Mutations in a minibinder against CcmA

The target was CcmA from Desulfosporosinus, an integral membrane protein involved in cell shape determination.

Target sequence, possibly a single domain: MNNHDVRIMGESSLSGGVYGKVKIMGSVWAQDDLEAEKIRVFGTAEFRSLKAGELKVAGTARFEGSLNVRMLDITGSVDALETIKAHEIKLYGSLTAKKEVIAEKFLAKGTFELSSLNANDVRIELADTCRVEEIGAENVKVGPISMFNLAFFGSSHKKSLRAGIIEADNIELSNTAAQTVKGIQVIIGPCCEIGTVEYQDSLKVHPGSTVKNPLKIK

Starting binder sequence: MYTPEELKTIDTMKDRLKQSPNYNSEEVKEFLRRLDELREEGPGEEELFELLEEVEDYIDENS

Predicted structure:
């Protein structure tokens, strides 16, 4: 098997092809598409398209092409111009994606700006403002970060999810502004402003939240 | 000393450690102390790489 392990420091380019483990400190740009077992980015990296088992970004990574990984762990910053496909995405830092983000599991504790998110399970623990035009899923849960006292550092910054359409089987929202929510079982928790909710089985709305147009669908 | 980019990565990894479920553990406190010491002393990129890898490995094992 082709197990080219590479450890890069300083400023360098990286040839396209197939690698084993790639560790990047410093500044790297890929000359062509890459495939790897695992990539760790502690510095700054620019990629074309990437296929990998694992990608961990503690620094900054930018993708001009598509990103296809089993596991994407973002502690730093990722900017993607094309489609992201993963089995699991864990976002603790920042993610901006121009095209579709497709996953089985999407966990966000950082901030994001997305066009389209499709996953089986979406969990957003709000630590900052997040934006997405469309979410499609089986399960969506949005709430404030459960790590307790982050606000006691004096931040008065309002933390919310701003969405166009959220569609899933089971939906539980808080601190969310959305135009349309469509689900089977829908719970609108505190601090939400929703235009339309279409629901099949149940809708619960917290007294402090607003749903302009609740519609039961058979 | 370390570049602004390297300093940012150190700070980012400290934030990730503080978000871990066992943030009060002696292990996390020790990593935070080592990151702070390394940040101030700036012994070199090799030492930074090694510590960041240790931290990331710890996070993986305890997430």
């Amino acid at each position: 098997m082709n197990n080219h392990d590479v450890r890069i420091m300083g400023e360098s380019s990286l040839s396209g092809g197939v690698y084993g483990k790639v560790k990047i400190m410093g500044s790297v740009w890929a000359q062509d598409d890459l495939e790897a077992e695992k990539i760790r980015v502690f510095g700054t990296a620019e990629f074309r398209s990437l296929k990998a088992g694992e990608l961990k970004v503690a620094g900054t990574a930018r993708f001009e092409g598509s990103l296809n990984v089993r596991m994407l762990d973002i502690t730093g910053s990722v900017d993607a111009l094309e489609t992201i496909k993963a089995h699991e995405i864990k976002l603790y830092g920042s993610l901006t994606a121009k095209k579709e983000v497709i996953a089985e599991k999407f966990l966000a504790k950082g901030t994001f700006e997305l066009s389209s998110l499709n996953a089986n399970d979406v969990r957003i623990e709000l630590a900052d403002t997040c934006r997405v035009e469309e979410i499609g899923a089986e399960n969506v849960k949005v709430g404030p970060i459960s790590m307790f006292n982050l606000a006691f550092f004096g931040s008065s910054h309002k933390k919310s999810l701003r969405a166009g359409i959220i569609e899933a089987d089971n939906i539980e929202l808080s601190n969310t502004a959305a135009q349309t929510v469509k689900g089977i079982q829908v719970i609108i928790g505190p601090c939400c402003e929703i235009g339309t909710v279409e629901y099949q089985d149940s809708l619960k709305v917290h007294p402090g939240s607003t749903v302009k147009n609740p519609l039961k669908i058979k | 000393m370390y570049t602004p980019e390297e300093l940012k990565t150190i700070d980012t990894m400290k934030d990730r450690l503080k978000q871990s479920p066992n943030y009060n553990s002696e292990e996390v406190k020790e990593f935070l102390r080592r990151l702070d010491e390394l940040r101030e002393e700036g012994p070199g990129e090799e030492e930074l790489f090694e510590l960041l890898e240790e931290v990331e490995d710890y996070i993986d094992e305890n997430s």

All structures and binding effects here were computed rather than measured, so experiments might tell a different story.

1. The first variant put serine in place of the binder's Tyr23, and the modelled interaction stayed about as strong. This loop tyrosine had only grazed the target's Phe148, and serine made no lasting contact, so the ring probably contributed little. The starting sequence remained the working design.

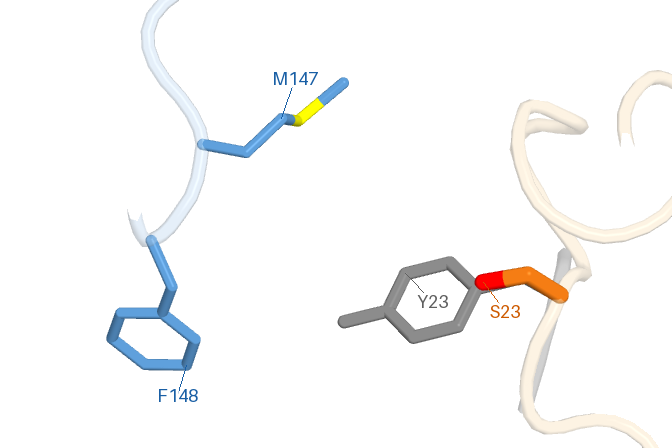
Serine (orange) in place of the binder's Tyr23 (gray), with the target's Met147 and Phe148 in blue. These views use one predicted model apiece and draw its polar contacts as dashes; the discussion ignores those that don't recur across predictions.

2. Methionine in place of Glu45, in the binder's third helix, was expected to reduce affinity. Glutamate had brushed the target's Met9, whereas methionine settled against the target's Met25. Pairing two nonpolar side chains usually seems attractive, so the contacts did not explain the loss. The mutation was dropped.

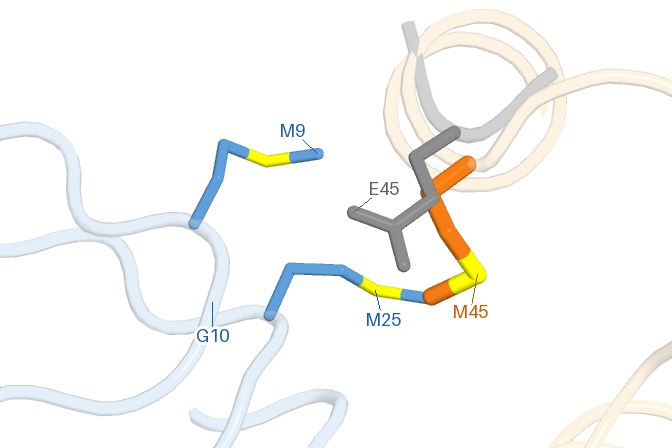
Methionine in place of the binder's Glu45, with the target's Met9, Gly10 and Met25.

3. With alanine in place of Phe49 and tryptophan in place of Glu56, both in the binder's third helix, predicted affinity hardly moved. Alanine kept the phenylalanine's contacts with the target's Met25 and Phe42 but no longer reached Arg7 or Met9. Tryptophan gave up a salt bridge to the target's Arg40 and lay across that residue, Phe42, Lys56, Val57 and Ala58. The binder also shifted on the target. The mutations may have been individually neutral or may have offset each other; neither was kept.

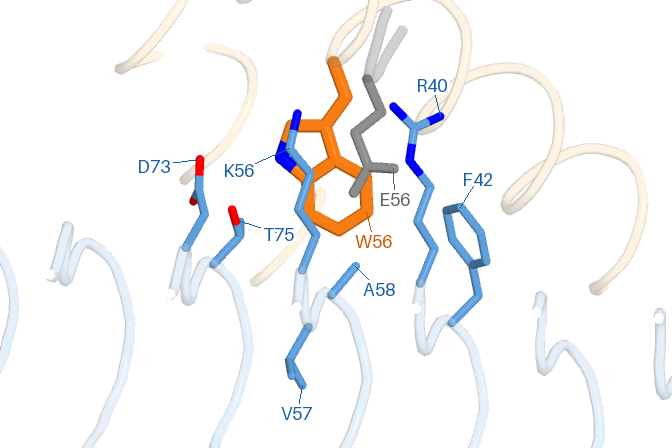
Tryptophan in place of the binder's Glu56, with target residues including Arg40, Phe42, Lys56 and Ala58.

4. Alanine in place of the binder's Glu45, with leucine in place of its Phe49, left the modelled interaction essentially unchanged. Leucine reached the same target residues as the ring had: Arg7, Met9, Met25 and Phe42. Alanine only skimmed those methionines. An aromatic side chain therefore seemed unnecessary at position 49, but the working design stayed as it was.

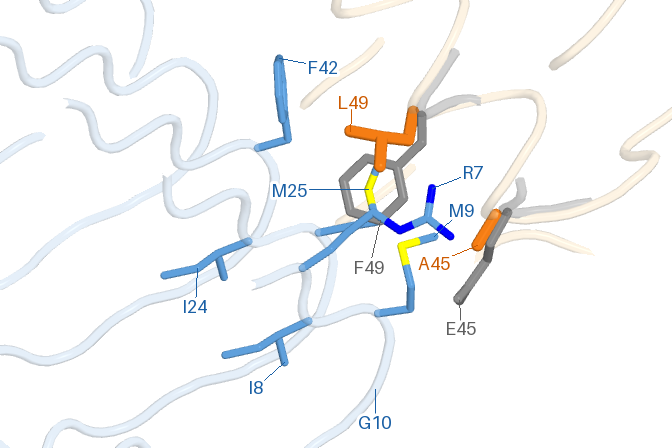
Leucine in place of the binder's Phe49 and alanine in place of its Glu45, with target residues including Arg7, Met9, Met25 and Phe42.

5. Arginine in place of the binder's Lys18, with alanine in place of its Phe49, was expected to enhance affinity. The first-helix lysine had made no lasting contact, and arginine only just reached the target's Ala151. Alanine again retained the target's Met25 and Phe42 while losing Arg7 and Met9. The binder shifted, bringing its Thr12, Met13 and Leu52 against the target's Tyr92, Thr75 and Ala58, respectively. Meanwhile its Thr9 lost a hydrogen bond to the backbone of the target's Phe42, and both Thr9 and Met13 left the target's Ala58. A smaller side chain at position 49 may have let the helices seat differently, although neither mutation was tested alone. Both entered the working design.

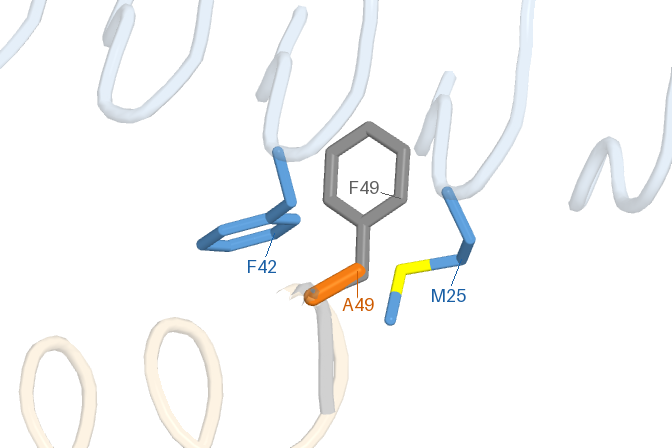
Alanine in place of the binder's Phe49, with the old binder laid onto the new pose beside the target's Met25 and Phe42.

6. When the binder's first helix received isoleucine in place of Arg16, the modelled interaction became far weaker. Arginine had formed a salt bridge with the target's Asp73, hydrogen-bonded to its Thr75 and rested against Thr75 and Tyr92. The variant could not be placed reliably on the target, leaving its contacts unknown. A short, nonpolar isoleucine offers neither charge nor side-chain hydrogen bonds, which plausibly accounted for the loss. Arginine stayed.

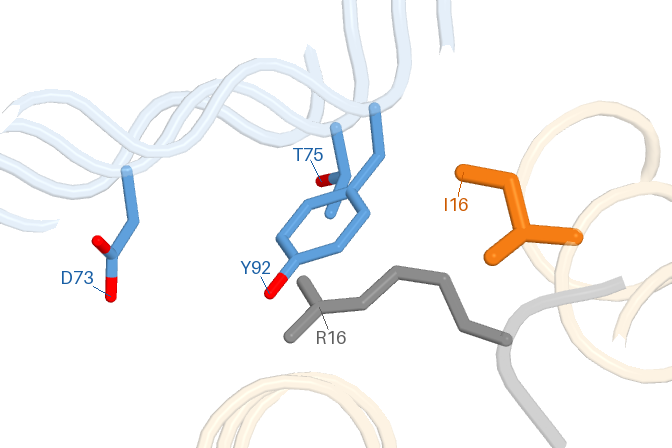
Isoleucine in place of the binder's Arg16, with the target's Asp73, Thr75 and Tyr92.

7. Glutamine in place of the binder's Glu56 made the modelled interaction stronger. Glutamine stayed against the target's Phe42 but lost the salt bridge to its Arg40 and the contact with its Lys56, so contacts alone did not explain the gain. Perhaps a neutral amide was easier than a carboxylate to shield from water beside an aromatic ring; a salt bridge does not always repay that cost. The mutation joined the working design.

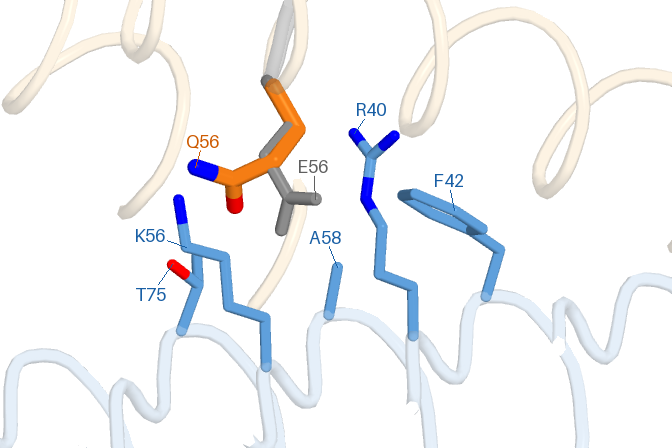
Glutamine in place of the binder's Glu56, with target residues including Arg40, Phe42 and Lys56.

8. Leucine in place of Met13, in the binder's first helix, was expected to reduce affinity sharply. Both side chains lay against the target's Thr75. Elsewhere, however, the binder's Glu53 lost a salt bridge to the target's Arg7, and the binder's Asp60 came near the similarly charged Asp73 of the target. Branched leucine may have fitted less easily than flexible methionine, disturbing charge pairs across the interface. Methionine was retained.

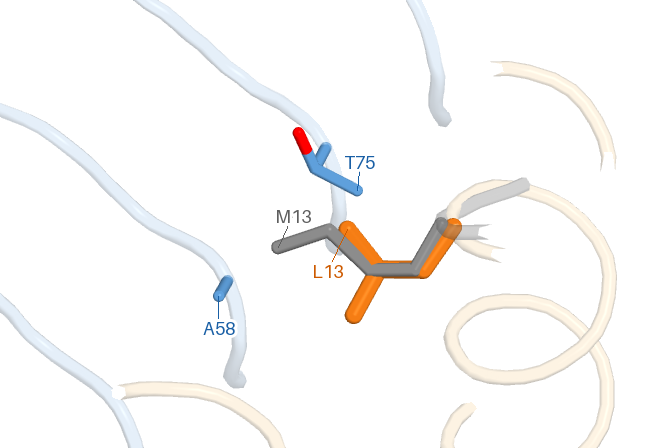
Leucine in place of the binder's Met13, with the target's Ala58 and Thr75.

9. A binder with phenylalanine in place of Asp15 and valine in place of Leu38 had much the same predicted affinity. The first-helix aspartate had lacked a steady partner, while the new ring met the target's Tyr92, Lys109, Ile145 and Asn149. Position 38, in the second helix, stayed out of the interface. Extra contact thus brought no evident net benefit, and both mutations were left behind.

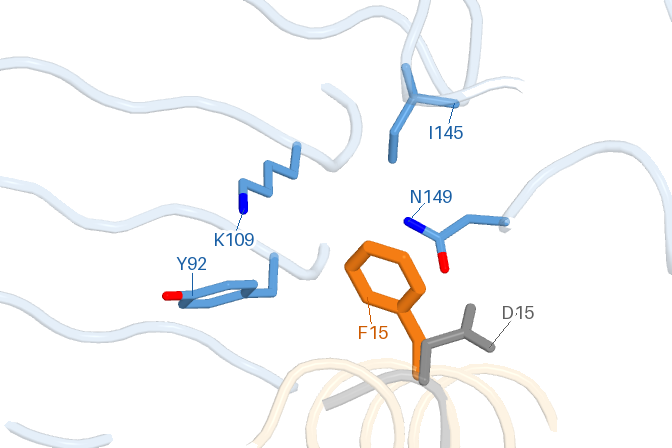
Phenylalanine in place of the binder's Asp15, with the target's Tyr92, Lys109, Ile145 and Asn149.

10. Methionine in place of the binder's Lys14 and alanine in place of its Glu40 made little difference to the modelled interaction. These positions, in the first and second helices, had no persistent target contact before or after, which probably explained their tolerance. Neither mutation was adopted.

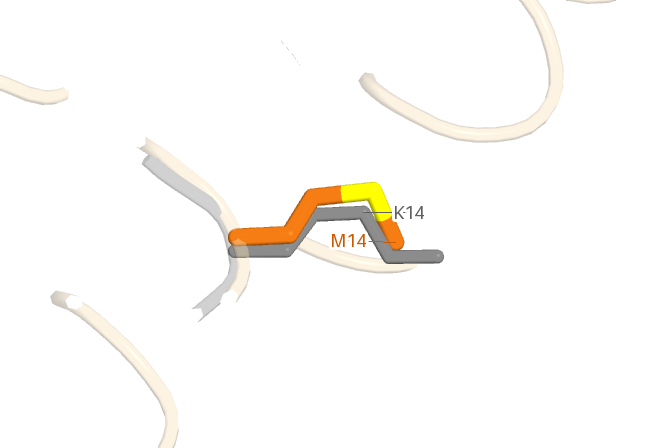
Methionine in place of the binder's Lys14, with no target residue near enough to draw.

11. The next variant had methionine in place of the binder's Arg16 and tryptophan in place of its Glu50, and the modelled interaction grew much weaker. Methionine touched the target's Thr75 and Tyr92 but lost arginine's hydrogen bond to Thr75 and salt bridge to Asp73. In the third helix, tryptophan covered the target's Met9 and Met25, where glutamate had merely brushed Met25. The target's Thr75 also gained a hydrogen bond from the binder's Gln56 but lost contact with the binder's Thr12 and Met13. Given variant 6, removing arginine was the likelier cause. Both mutations were discarded.

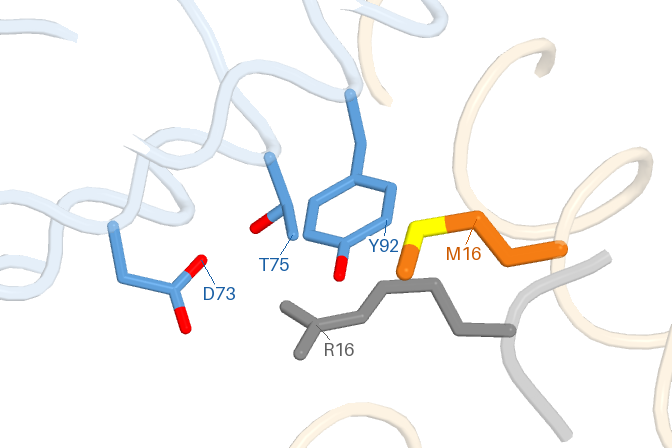
Methionine in place of the binder's Arg16, with the target's Asp73, Thr75 and Tyr92.

12. Together, glutamate in place of Gln56 and asparagine in place of Asp60, in the binder's third helix, were expected to reduce affinity greatly. Glutamine had rested on the target's Phe42, and aspartate had paired with its Lys56; the variant gave no trustworthy bound arrangement. It undid the mutation of variant 7 and removed the charge needed for the Lys56 salt bridge, so both changes may have contributed. Neither was kept.

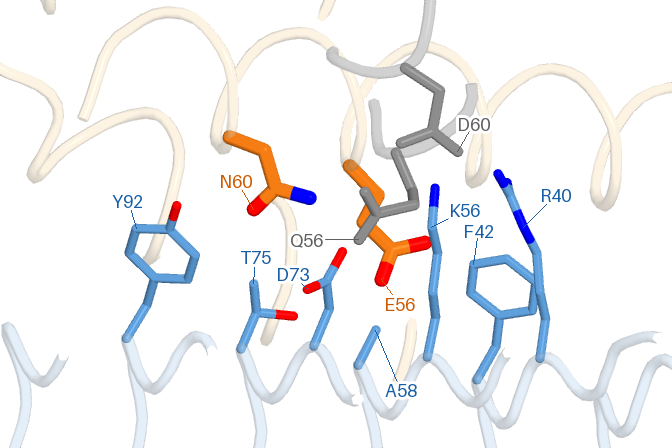
Glutamate in place of the binder's Gln56 and asparagine in place of its Asp60, with target residues including Arg40, Phe42, Lys56 and Asp73.

13. With serine in place of the binder's Met13 and proline in place of its Glu53, predicted affinity fell steeply. Methionine had touched the target's Thr75, while glutamate had formed salt bridges to the target's Arg7 and Lys23 and lain along Lys23, Met25 and Phe42. The new contacts could not be assigned with confidence. Proline lacks both the charge and a backbone amide hydrogen, so it may also have distorted the third helix, and serine offered little packing surface. The pair was rejected.

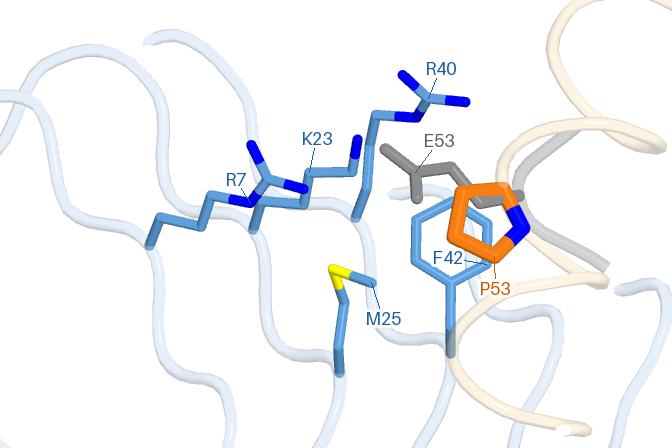
Proline in place of the binder's Glu53, with target residues including Arg7, Lys23, Met25 and Phe42.

14. Tryptophan in place of the binder's Gln56 and serine in place of its Asp60 left the modelled interaction far weaker. Tryptophan spread beyond the target's Phe42 onto Lys56, Val57, Ala58, Asp73 and Thr75, while serine traded the Lys56 salt bridge for a hydrogen bond. The binder moved, regaining some starting contacts but pulling its Thr12, Met13 and Ala49 off the target's Tyr92, Thr75 and Phe42, respectively. The bulky ring, the lost charge or both could have been responsible. The working design was unchanged.

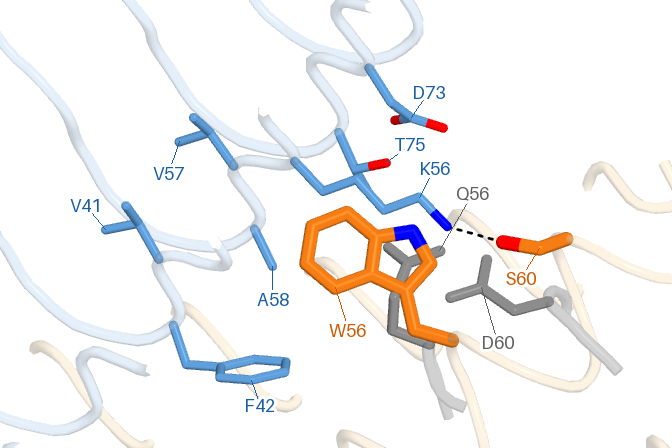
Tryptophan in place of the binder's Gln56 and serine in place of its Asp60, with target residues including Phe42, Lys56, Asp73 and Thr75.

15. Serine in place of the binder's Ala49, combined with arginine in place of its Glu53, was expected to reduce affinity markedly. Serine kept alanine's contacts and added a hydrogen bond to the backbone of the target's Met25. Arginine preserved glutamate's packing but lost the salt bridges to the target's Arg7 and Lys23, setting a positive charge beside that lysine. Charge reversal seemed the likeliest cause, though it was not isolated. Neither mutation went forward.

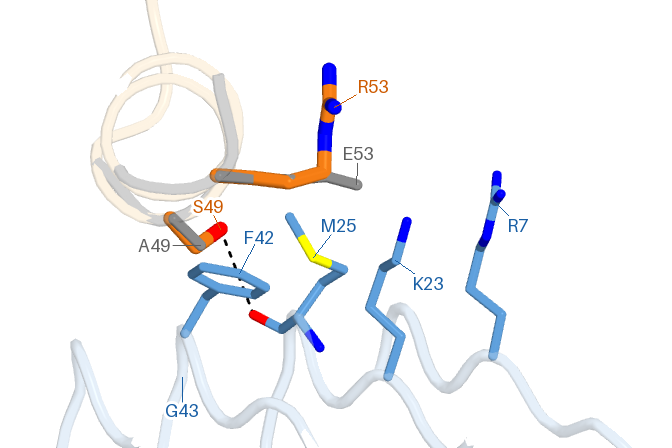
Arginine in place of the binder's Glu53 and serine in place of its Ala49, with target residues including Arg7, Lys23, Met25 and Phe42.

16. After the binder took isoleucine in place of Thr12 and methionine in place of Ala49, the modelled interaction got much weaker. Isoleucine, in the first helix, kept the target's Thr75 but lost its Tyr92. Methionine reached beyond the target's Met25 and Phe42 to Arg7, Met9 and Lys23. The binder shifted: its Glu5 and Thr9 gained hydrogen bonds, but its Leu52 left the target's Ala58, and its Glu53 parted from the target's Arg7 and Met25. Renewed bulk at position 49 may have partly reversed the seating of variant 5, although isoleucine could have shared the blame. Both were dropped.

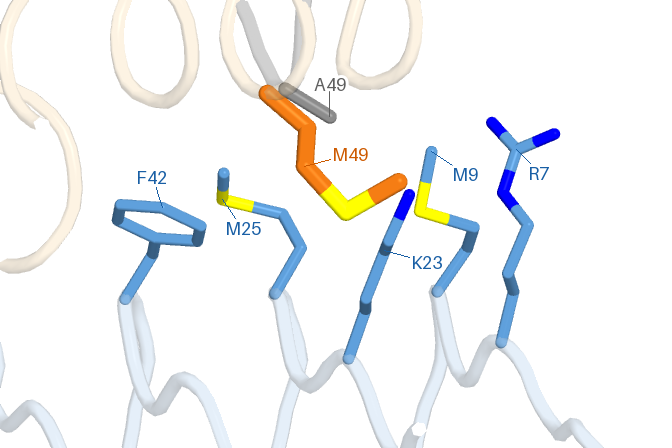
Methionine in place of the binder's Ala49, with the old binder laid onto the new pose beside the target's Arg7, Met9, Lys23, Met25 and Phe42.

17. Glutamate in place of the binder's Gln19 and lysine in place of its Asn22 left predicted affinity about level. In the first helix, a hydrogen bond to the target's Lys109 became a salt bridge, while loop position 22 had no steady partner either way. The charge pair was perhaps worth no more than the neutral bond, and neither mutation was retained.

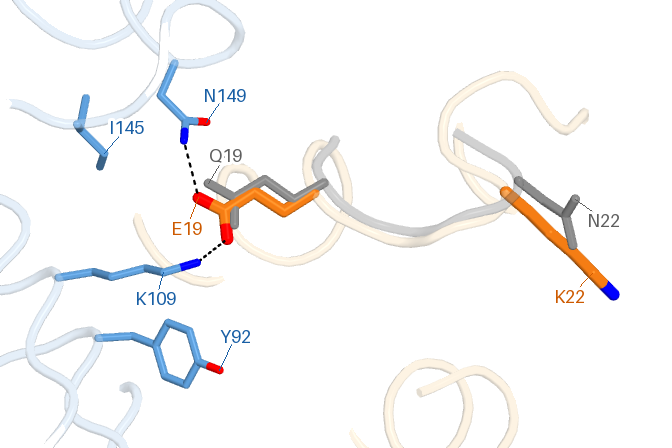
Glutamate in place of the binder's Gln19 and lysine in place of its Asn22, with the target's Tyr92, Lys109, Ile145 and Asn149.

18. With methionine in place of the binder's Glu50, the modelled interaction became neither clearly stronger nor weaker. Both side chains only grazed the target's Met25, suggesting a peripheral position. A new hydrogen bond between the binder's Glu5 and the target's Ser77 brought no apparent advantage, and the mutation was set aside.

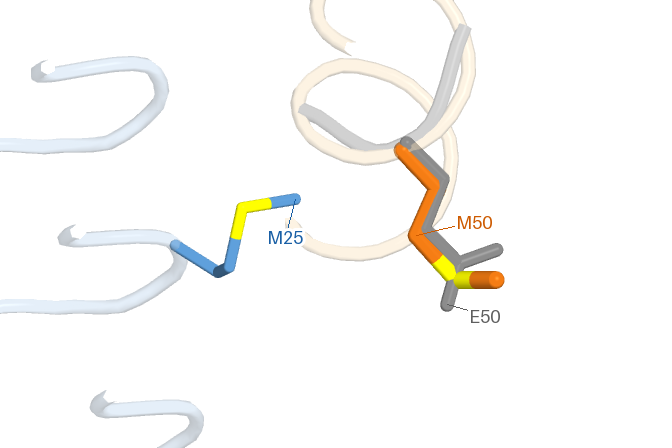
Methionine in place of the binder's Glu50, with the target's Met25.

The best design overall was variant 7, carrying arginine in place of Lys18, alanine in place of Phe49 and glutamine in place of Glu56. Its modelled interaction was far stronger than the starting binder's, and its interface was predicted with confidence.

Final binder sequence: MYTPEELKTIDTMKDRLRQSPNYNSEEVKEFLRRLDELREEGPGEEELAELLEEVQDYIDENS

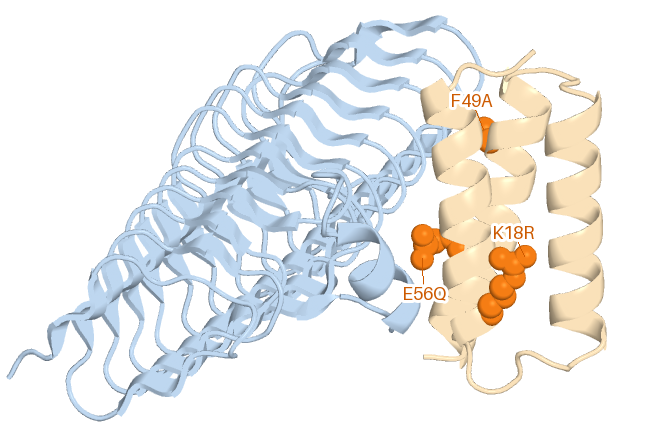
The whole final complex, with the target pale blue, the binder pale orange and side chains that differ from the start as orange spheres.

The predictions favored a binder that met this target with its first and third helices. On the first, they favored arginine at position 16 for the target's Asp73 and Thr75, and flexible methionine at 13 against Thr75. The binder's Thr12 added packing against the target's Thr75 and Tyr92, and either glutamine or glutamate at 19 suited the target's Lys109.

On the third helix, the favored design set a small alanine at 49 against the target's Met25 and Phe42, leucine at 52 against its Ala58, and neutral glutamine at 56 against its Phe42. Acidic residues at 53, 57 and 60 answered the target's Arg7 and Lys23, Arg40, and Lys56, respectively. Positions 52 and 57 were never varied, and the evidence for 12, 19, 49, 53 and 60 came only from paired mutations.

The predictions disfavored nonpolar replacements for the binder's Arg16, leucine at 13, and combinations that removed the negative charge at 53 or 60. Larger nonpolar side chains at 15, 49, 50 or 56 could add contacts, but no variant that introduced one was expected to enhance affinity.